# Side-chain replacements in a nanobody against glutathione synthetase

The target was glutathione synthetase from Gammaproteobacteria: MIKLGIVMDPISSINIKKDTSFAMLQEAQKRGYELHYMEMNDLYLHTGEARARTQTLSVQADKEHWYDFHGEQDIALHDLDVILMRKDPPFDTEYIYATYILERAEVKGTLIVNKPQSLRDCNEKLFTAWFPDLTPSTLVSRQC

The starting nanobody, numbered sequentially along its chain, was: EVQLVESGGGLVQAGGSLRLSCVASGITISRNLMAWYRQPPGNERDWVATILKSKTAYADSVKGRFTVSRDNAKNTLYLQMNSLEPEDTATYYCWDLQNSIWGQGTLVTVSS

Predicted complex (target, then binder):
Amino acid sequence: MIKLGIVMDPISSINIKKDTSFAMLQEAQKRGYELHYMEMNDLYLHTGEARARTQTLSVQADKEHWYDFHGEQDIALHDLDVILMRKDPPFDTEYIYATYILERAEVKGTLIVNKPQSLRDCNEKLFTAWFPDLTPSTLVSRQC
Amino acid sequence: EVQLVESGGGLVQAGGSLRLSCVASGITISRNLMAWYRQPPGNERDWVATILKSKTAYADSVKGRFTVSRDNAKNTLYLQMNSLEPEDTATYYCWDLQNSIWGQGTLVTVSS
Repeated sequence: MIKLGIVMDPISSINIKKDTSFAMLQEAQKRGYELHYMEMNDLYLHTGEARARTQTLSVQADKEHWYDFHGEQDIALHDLDVILMRKDPPFDTEYIYATYILERAEVKGTLIVNKPQSLRDCNEKLFTAWFPDLTPSTLVSRQC
Repeated sequence: EVQLVESGGGLVQAGGSLRLSCVASGITISRNLMAWYRQPPGNERDWVATILKSKTAYADSVKGRFTVSRDNAKNTLYLQMNSLEPEDTATYYCWDLQNSIWGQGTLVTVSS
């Protein structure tokens, strides 16, 4: 069974009609993947090992009740087969730190989508776009 | 440049078999999540099968008939299709999740 992790903003706060990450979770569940939910602050390093506190997750298309958690566990990230990094902007220092944690799992065989270096490269472009003398902020919504 | 190229499609009688190939260039697919999709005429693309390392998953409609595999030395993804039915008629595409790249597709036609 493929174990899919997702790092995202709180699932309790999403609009399921518009949220791309929710659509990915629905499709992954339909394919029989085991879903592991985590937020940015659930990621950590312990003695050089990338780890997270995860919730096993199920989802449904019900705007009153779109998710359920089925147990909390503390795991090594390399026990997951794939991790989706779906944290929304802003891409701050905490985000950069999270990409380095994910990279530790990547070197042990976990597929990170997108690759940690590509995530950091996109963040640098967004950071540059937020500097005040060069960028109309309303036009910089998706730059990667 | 990253590129996926499918081949091996064609016309086949119901009950027959085909093997599709997807040759990757510009990337090494051995560690990627790779998938097969199909688009029946006049319909949307449907997921068929996934492979990640040694783990696989299949759509219910193809379980037991289709087998996805990979030859890492040839950087090639395969789909072995057995016991073909007219409902399997579609253009078949390979997909690399990490790079978000589709191949151009190969047509499979299954006649009665």

All structures were computed, and every verdict on binding came from a prediction of the interface rather than a measurement.

## The CDR2 and CDR3 loops

The binder replacements Leu52Ile, Ala57Leu and Leu97Val drew a prediction of far worse binding. In the starting design, Leu52 lay against target Asp81, Ala57 grazed target Arg31 and Tyr33, and Leu97 rested on target Val113. The variant could not be placed reliably, so no single cause emerged, and the starting design remained the incumbent.

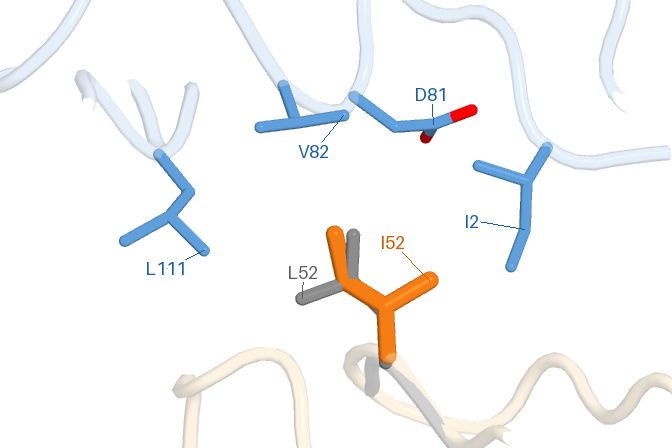
Leu52Ile near target Ile2 and Asp81, with the old side chain gray, the new one orange and target residues blue. Here and below, any dashes link polar atoms that lie close in one sampled model; the discussion ignores those that don't recur across predictions.

Following Arg31Lys, Lys53Arg and Leu97Gly in the binder, the complex showed improved predicted binding. Binder residue 31 lost its faint contact with target Leu111, residue 53 gave up a hydrogen bond to the target's Gly109 backbone, and residue 97 left target Val113 to brush Leu111. The pose shifted, bringing binder Thr50 against target Ile2, which may have outweighed these losses. All three replacements entered the new incumbent.

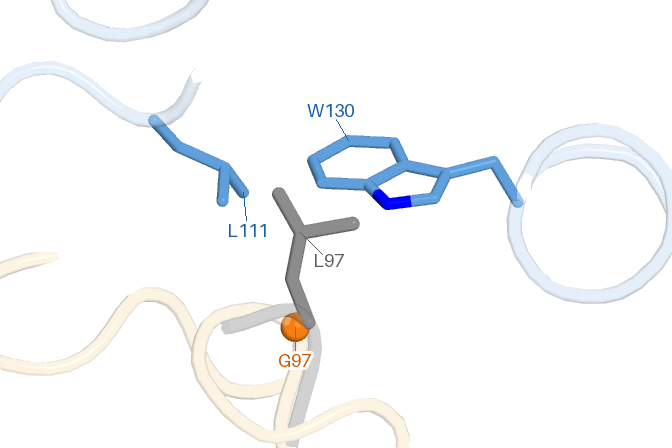
Leu97Gly beside target Leu111 and Trp130.

## CDR3 and its neighbours

Once Ser100Asp was introduced, the modelled interaction weakened. Serine had skimmed target Leu126, and aspartate only skimmed Ala129, although binder Leu33 gained packing on target Leu111. An unpaired charge probably suited this nonpolar patch poorly, and serine was kept.

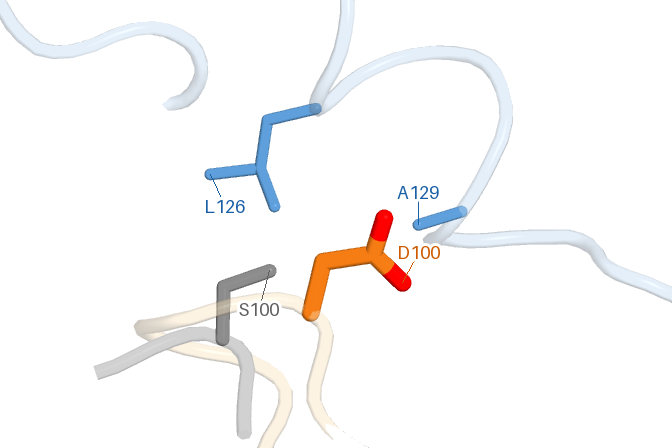
Ser100Asp beside target Leu126 and Ala129.

Thr50Ile and Ser100Phe were examined together and predicted to reduce binding sharply. No trustworthy pose was obtained. Isoleucine lacks the hydroxyl for Thr50's hydrogen bond to target Tyr33, while phenylalanine added bulk where serine had scarcely reached target Leu126. Either could have been responsible, and both were discarded.

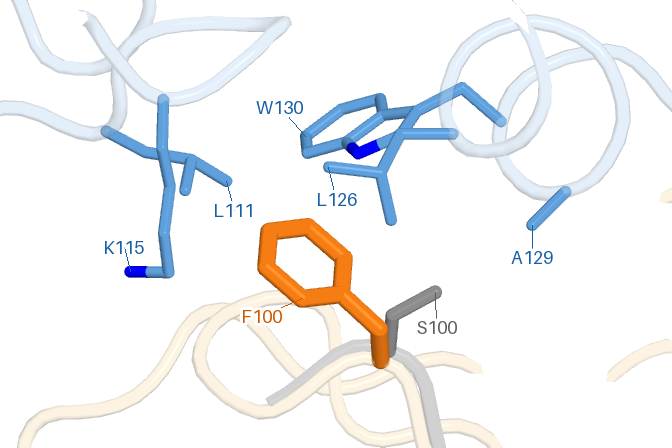
Ser100Phe near target Leu126, Ala129 and Trp130.

Introduced into the incumbent, Gln98Leu and Ser100Tyr were a setback for predicted binding. Tyr100 packed on target Leu126 and Ala129 and hydrogen-bonded to the Leu126 backbone, and binder Arg53 gained a salt bridge to target Asp81. However, Leu98 held target Leu111 more loosely than glutamine had, and binder Lys55 stopped packing on target Met1. These losses may have mattered more, and the incumbent stood.

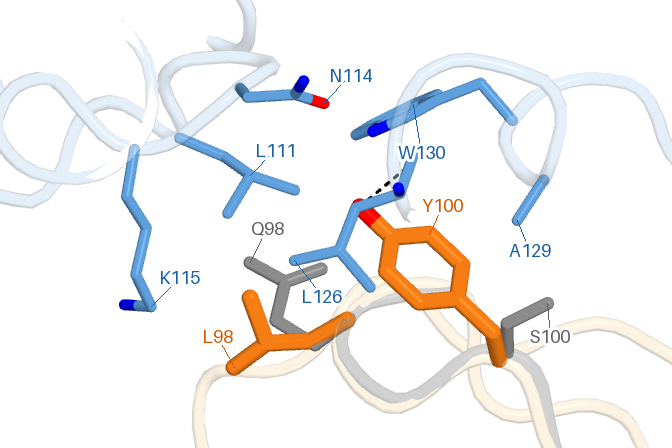
Gln98Leu and Ser100Tyr among target Leu111, Lys115, Leu126 and Ala129.

By the model's reckoning, the Gly97Asp, Gln98His and Ser100Thr variant was a weaker binder than the incumbent. Asp97 reached target Trp130, and His98 retained Leu111 while hydrogen-bonding to target Lys115. Thr100 made no lasting contact, and binder Thr50 lost its packing on target Ile2. A carboxylate against an aromatic ring may have been costly, but the effects were inseparable and nothing was retained.

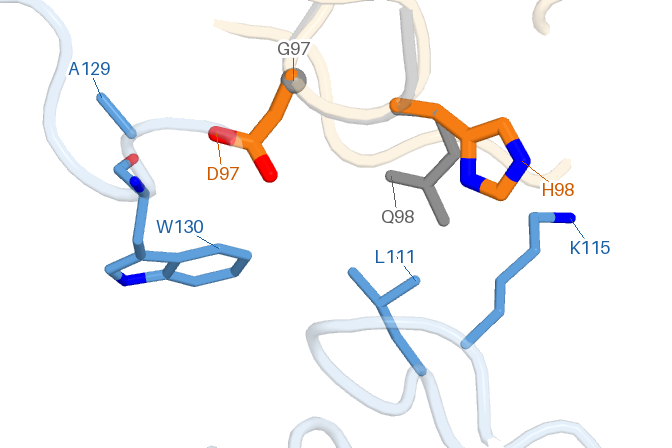
Gly97Asp and Gln98His near target Leu111, Lys115 and Trp130.

For Lys55Gly with Gly97Pro, the computed verdict was much worse binding. The variant had no dependable pose and was set aside. Lys55 had packed on target Met1 and Ile2, hydrogen-bonded to the Met1 backbone and formed a salt bridge with Asp81. Glycine removed that versatile side chain, while proline may have constrained the loop near target Leu111.

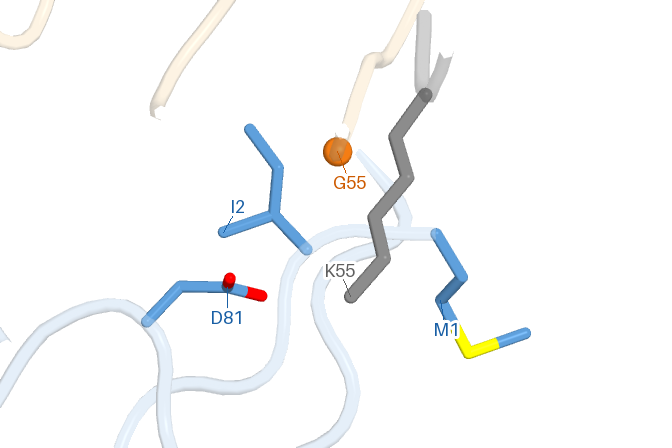
Lys55Gly beside target Met1, Ile2 and Asp81.

Following Ala57Thr, Gln98Ser and Ser100Thr, the complex showed impaired predicted binding. Thr57 hydrogen-bonded to the target's Arg31 backbone and packed on its Tyr33, and Thr100 settled against target Leu126 and Ala129. The shorter Ser98, however, only grazed target Leu111 and Lys115. With contacts mostly gained, this explained the result incompletely, and the incumbent was unchanged.

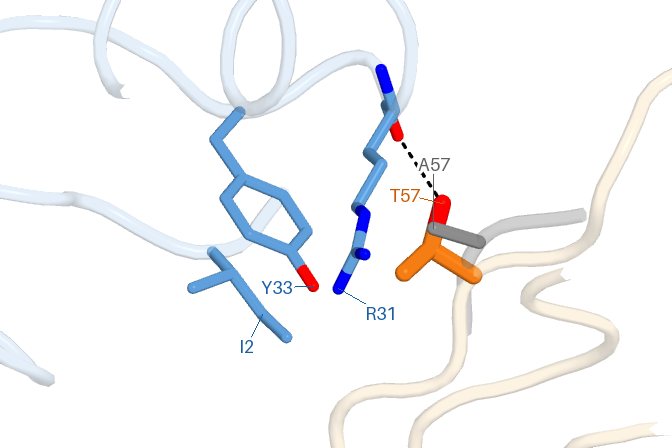
Ala57Thr beside target Ile2, Arg31 and Tyr33.

Once Leu52Tyr, Gly97Tyr and Ser100Glu were introduced, the modelled interaction weakened greatly. Rings had replaced a leucine against target Asp81 and a glycine beside target Leu111, and a charge had arrived near target Leu126. Crowding or unpaired charge was plausible, but no reliable pose was available to distinguish them. All three were dropped.

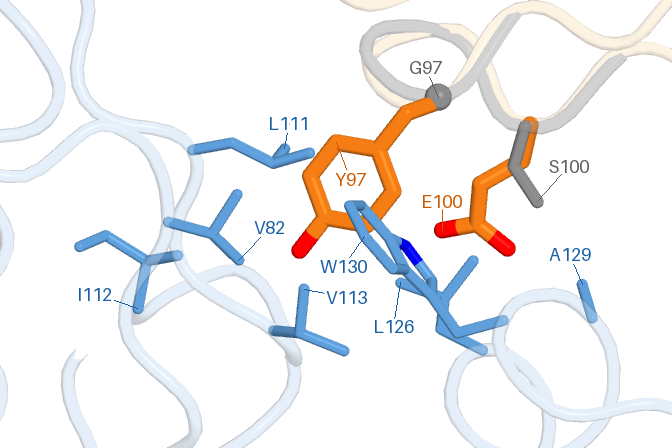
Gly97Tyr and Ser100Glu near target Leu111, Val113, Leu126 and Trp130.

## CDR2 and the surface around target Ile2

Leu52Pro and Trp95Phe were tested together and predicted to reduce binding severely. Pro52 kept target Asp81 and added Ile2, and Phe95 kept target Trp130 and added Ala129, although binder Lys55 lost its packing on target Met1. The contacts did not account for so large a decline. Backbone strain from proline or the smaller ring at 95 might have contributed, and neither was kept.

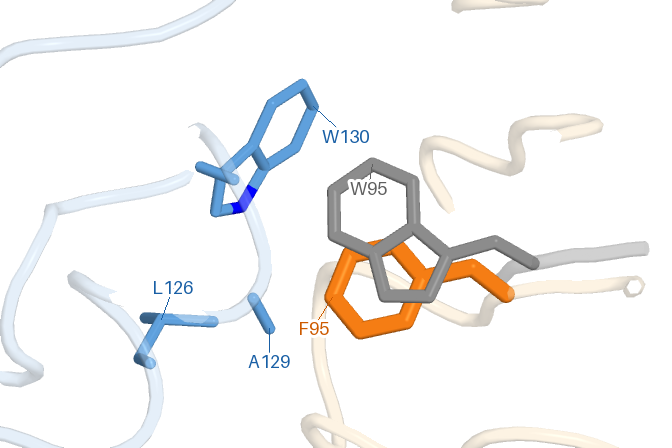
Trp95Phe beside target Leu126, Ala129 and Trp130.

In the incumbent, Thr50Lys, Lys55Met and Gly97Val were a major setback for predicted binding. No credible pose emerged, and the variant was abandoned. Methionine could not reproduce Lys55's salt bridge to target Asp81, and a long, charged lysine may have fitted badly where Thr50 met target Ile2 and Tyr33. Valine also added bulk near target Leu111.

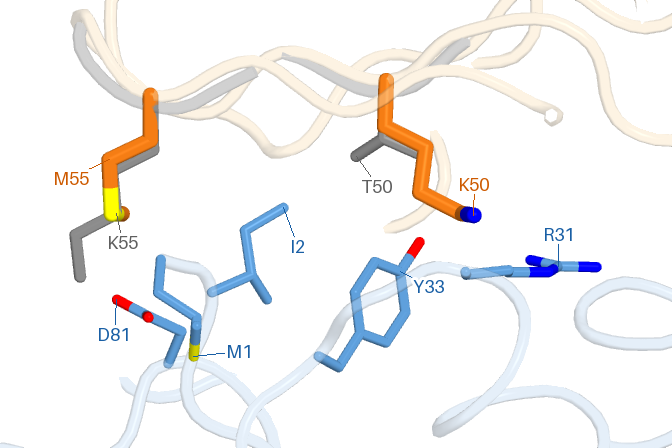
Thr50Lys and Lys55Met near target Met1, Ile2, Tyr33 and Asp81.

According to the model, the Ala57Val and Ser100Leu variant was a far weaker binder than the incumbent. Val57 packed on target Ile2 and Tyr33, but binder Thr50 and Lys55 lost their packing on target Ile2 and Met1, respectively. Leu100 found no steady partner. Valine may have gained its contacts at its neighbours' expense, and neither replacement was adopted.

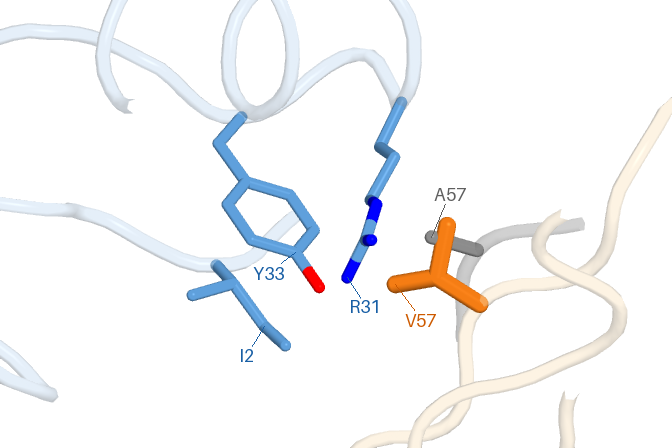
Ala57Val beside target Ile2, Arg31 and Tyr33.

For Leu52Val alone, the computed verdict was better binding. Valine preserved leucine's packing on target Asp81 and added Ile2. Next to it, binder Arg53 gained a salt bridge to Asp81 and hydrogen bonds to target Thr110 and the His78 backbone. A compact side chain probably let the loop seat more closely without proline's backbone restrictions. This variant became the incumbent.

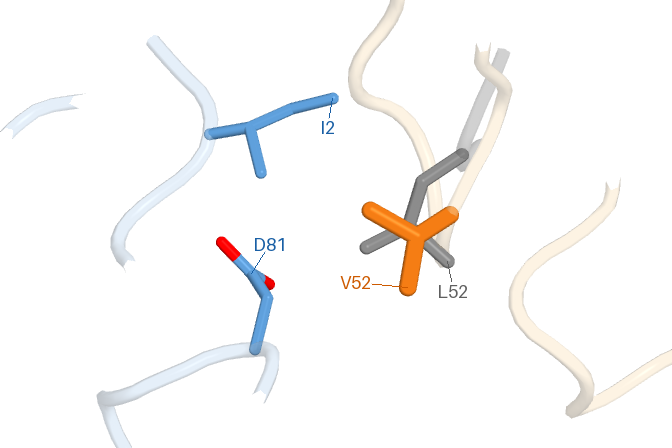
Leu52Val beside target Ile2 and Asp81.

## CDR1 and the surface around target Trp130

Following Leu33Val, Arg53Lys and Ser100Ile, the complex showed essentially unchanged predicted binding. Val33 retained leucine's contacts with target Leu111 and Trp130, while residue 100 moved from target Leu126 onto Ala129 and Trp130. Lys53 lost arginine's hydrogen bonds and salt bridge, merely brushing target Asp81. Nonpolar gains may have offset polar losses, and the incumbent was retained.

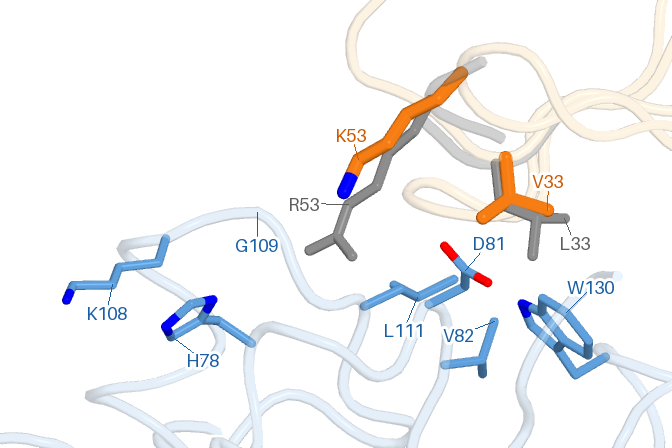
Leu33Val and Arg53Lys near target His78, Asp81, Leu111 and Trp130.

Once Leu33Phe and Asn99Tyr were introduced, the modelled interaction strengthened. Binder Phe33 kept target Leu111 and Trp130 and also reached target Tyr33 and Val82, whereas residue 99 had no steady contact before or after. Binder Arg45 replaced Trp102 against target Pro132, and Arg53 lost its bond to target Thr110. Fuller coverage of a hydrophobic patch by the ring was the likeliest explanation, though it was not tested alone. Both replacements were carried forward.

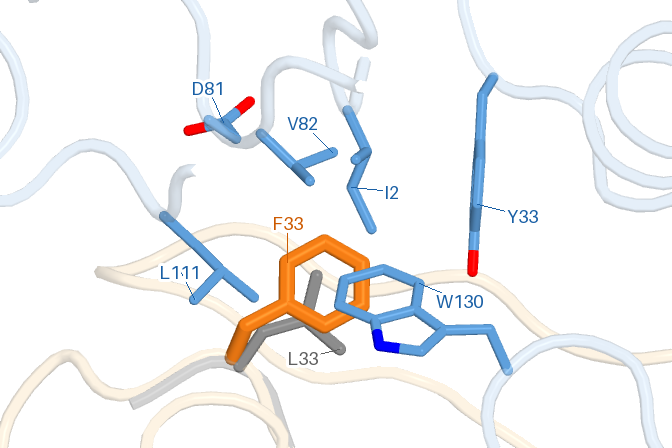
Leu33Phe among target Tyr33, Val82, Leu111 and Trp130.

## The interface as a whole

The best design combined Arg31Lys, Leu33Phe, Leu52Val, Lys53Arg, Leu97Gly and Asn99Tyr, and was predicted to bind far better than the starting nanobody, with a confidently modelled interface.

Its sequence was: EVQLVESGGGLVQAGGSLRLSCVASGITISKNFMAWYRQPPGNERDWVATIVRSKTAYADSVKGRFTVSRDNAKNTLYLQMNSLEPEDTATYYCWDGQYSIWGQGTLVTVSS

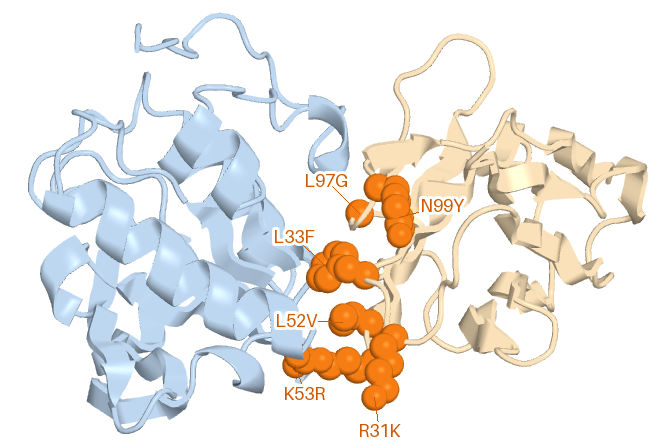
The final complex, with the target pale blue, the binder pale orange and side chains that differ from the start as orange spheres.

The predictions favored a binder that served two surfaces. Around target Met1, Ile2, Tyr33 and Asp81, they favored hydrogen-bonding Thr50, compact Val52, and positive charges at Arg53 and Lys55 for the aspartate, although lysine at 53 was tolerated in one combination. Around target Leu111, Ala129 and Trp130, they favored aromatic Phe33 and Trp95, with Gln98 lying across Leu111. Binder framework residues Tyr37 and Trp47 held target Arg31 throughout the comparison of starting and final designs.

The predictions argued against an acidic residue at binder position 100, where extra bulk also brought no clear gain. Enlarging Ala57 or Gly97 and replacing Thr50, Lys55 or Gln98 appeared unfavorable too, although those replacements were only ever tested in combination.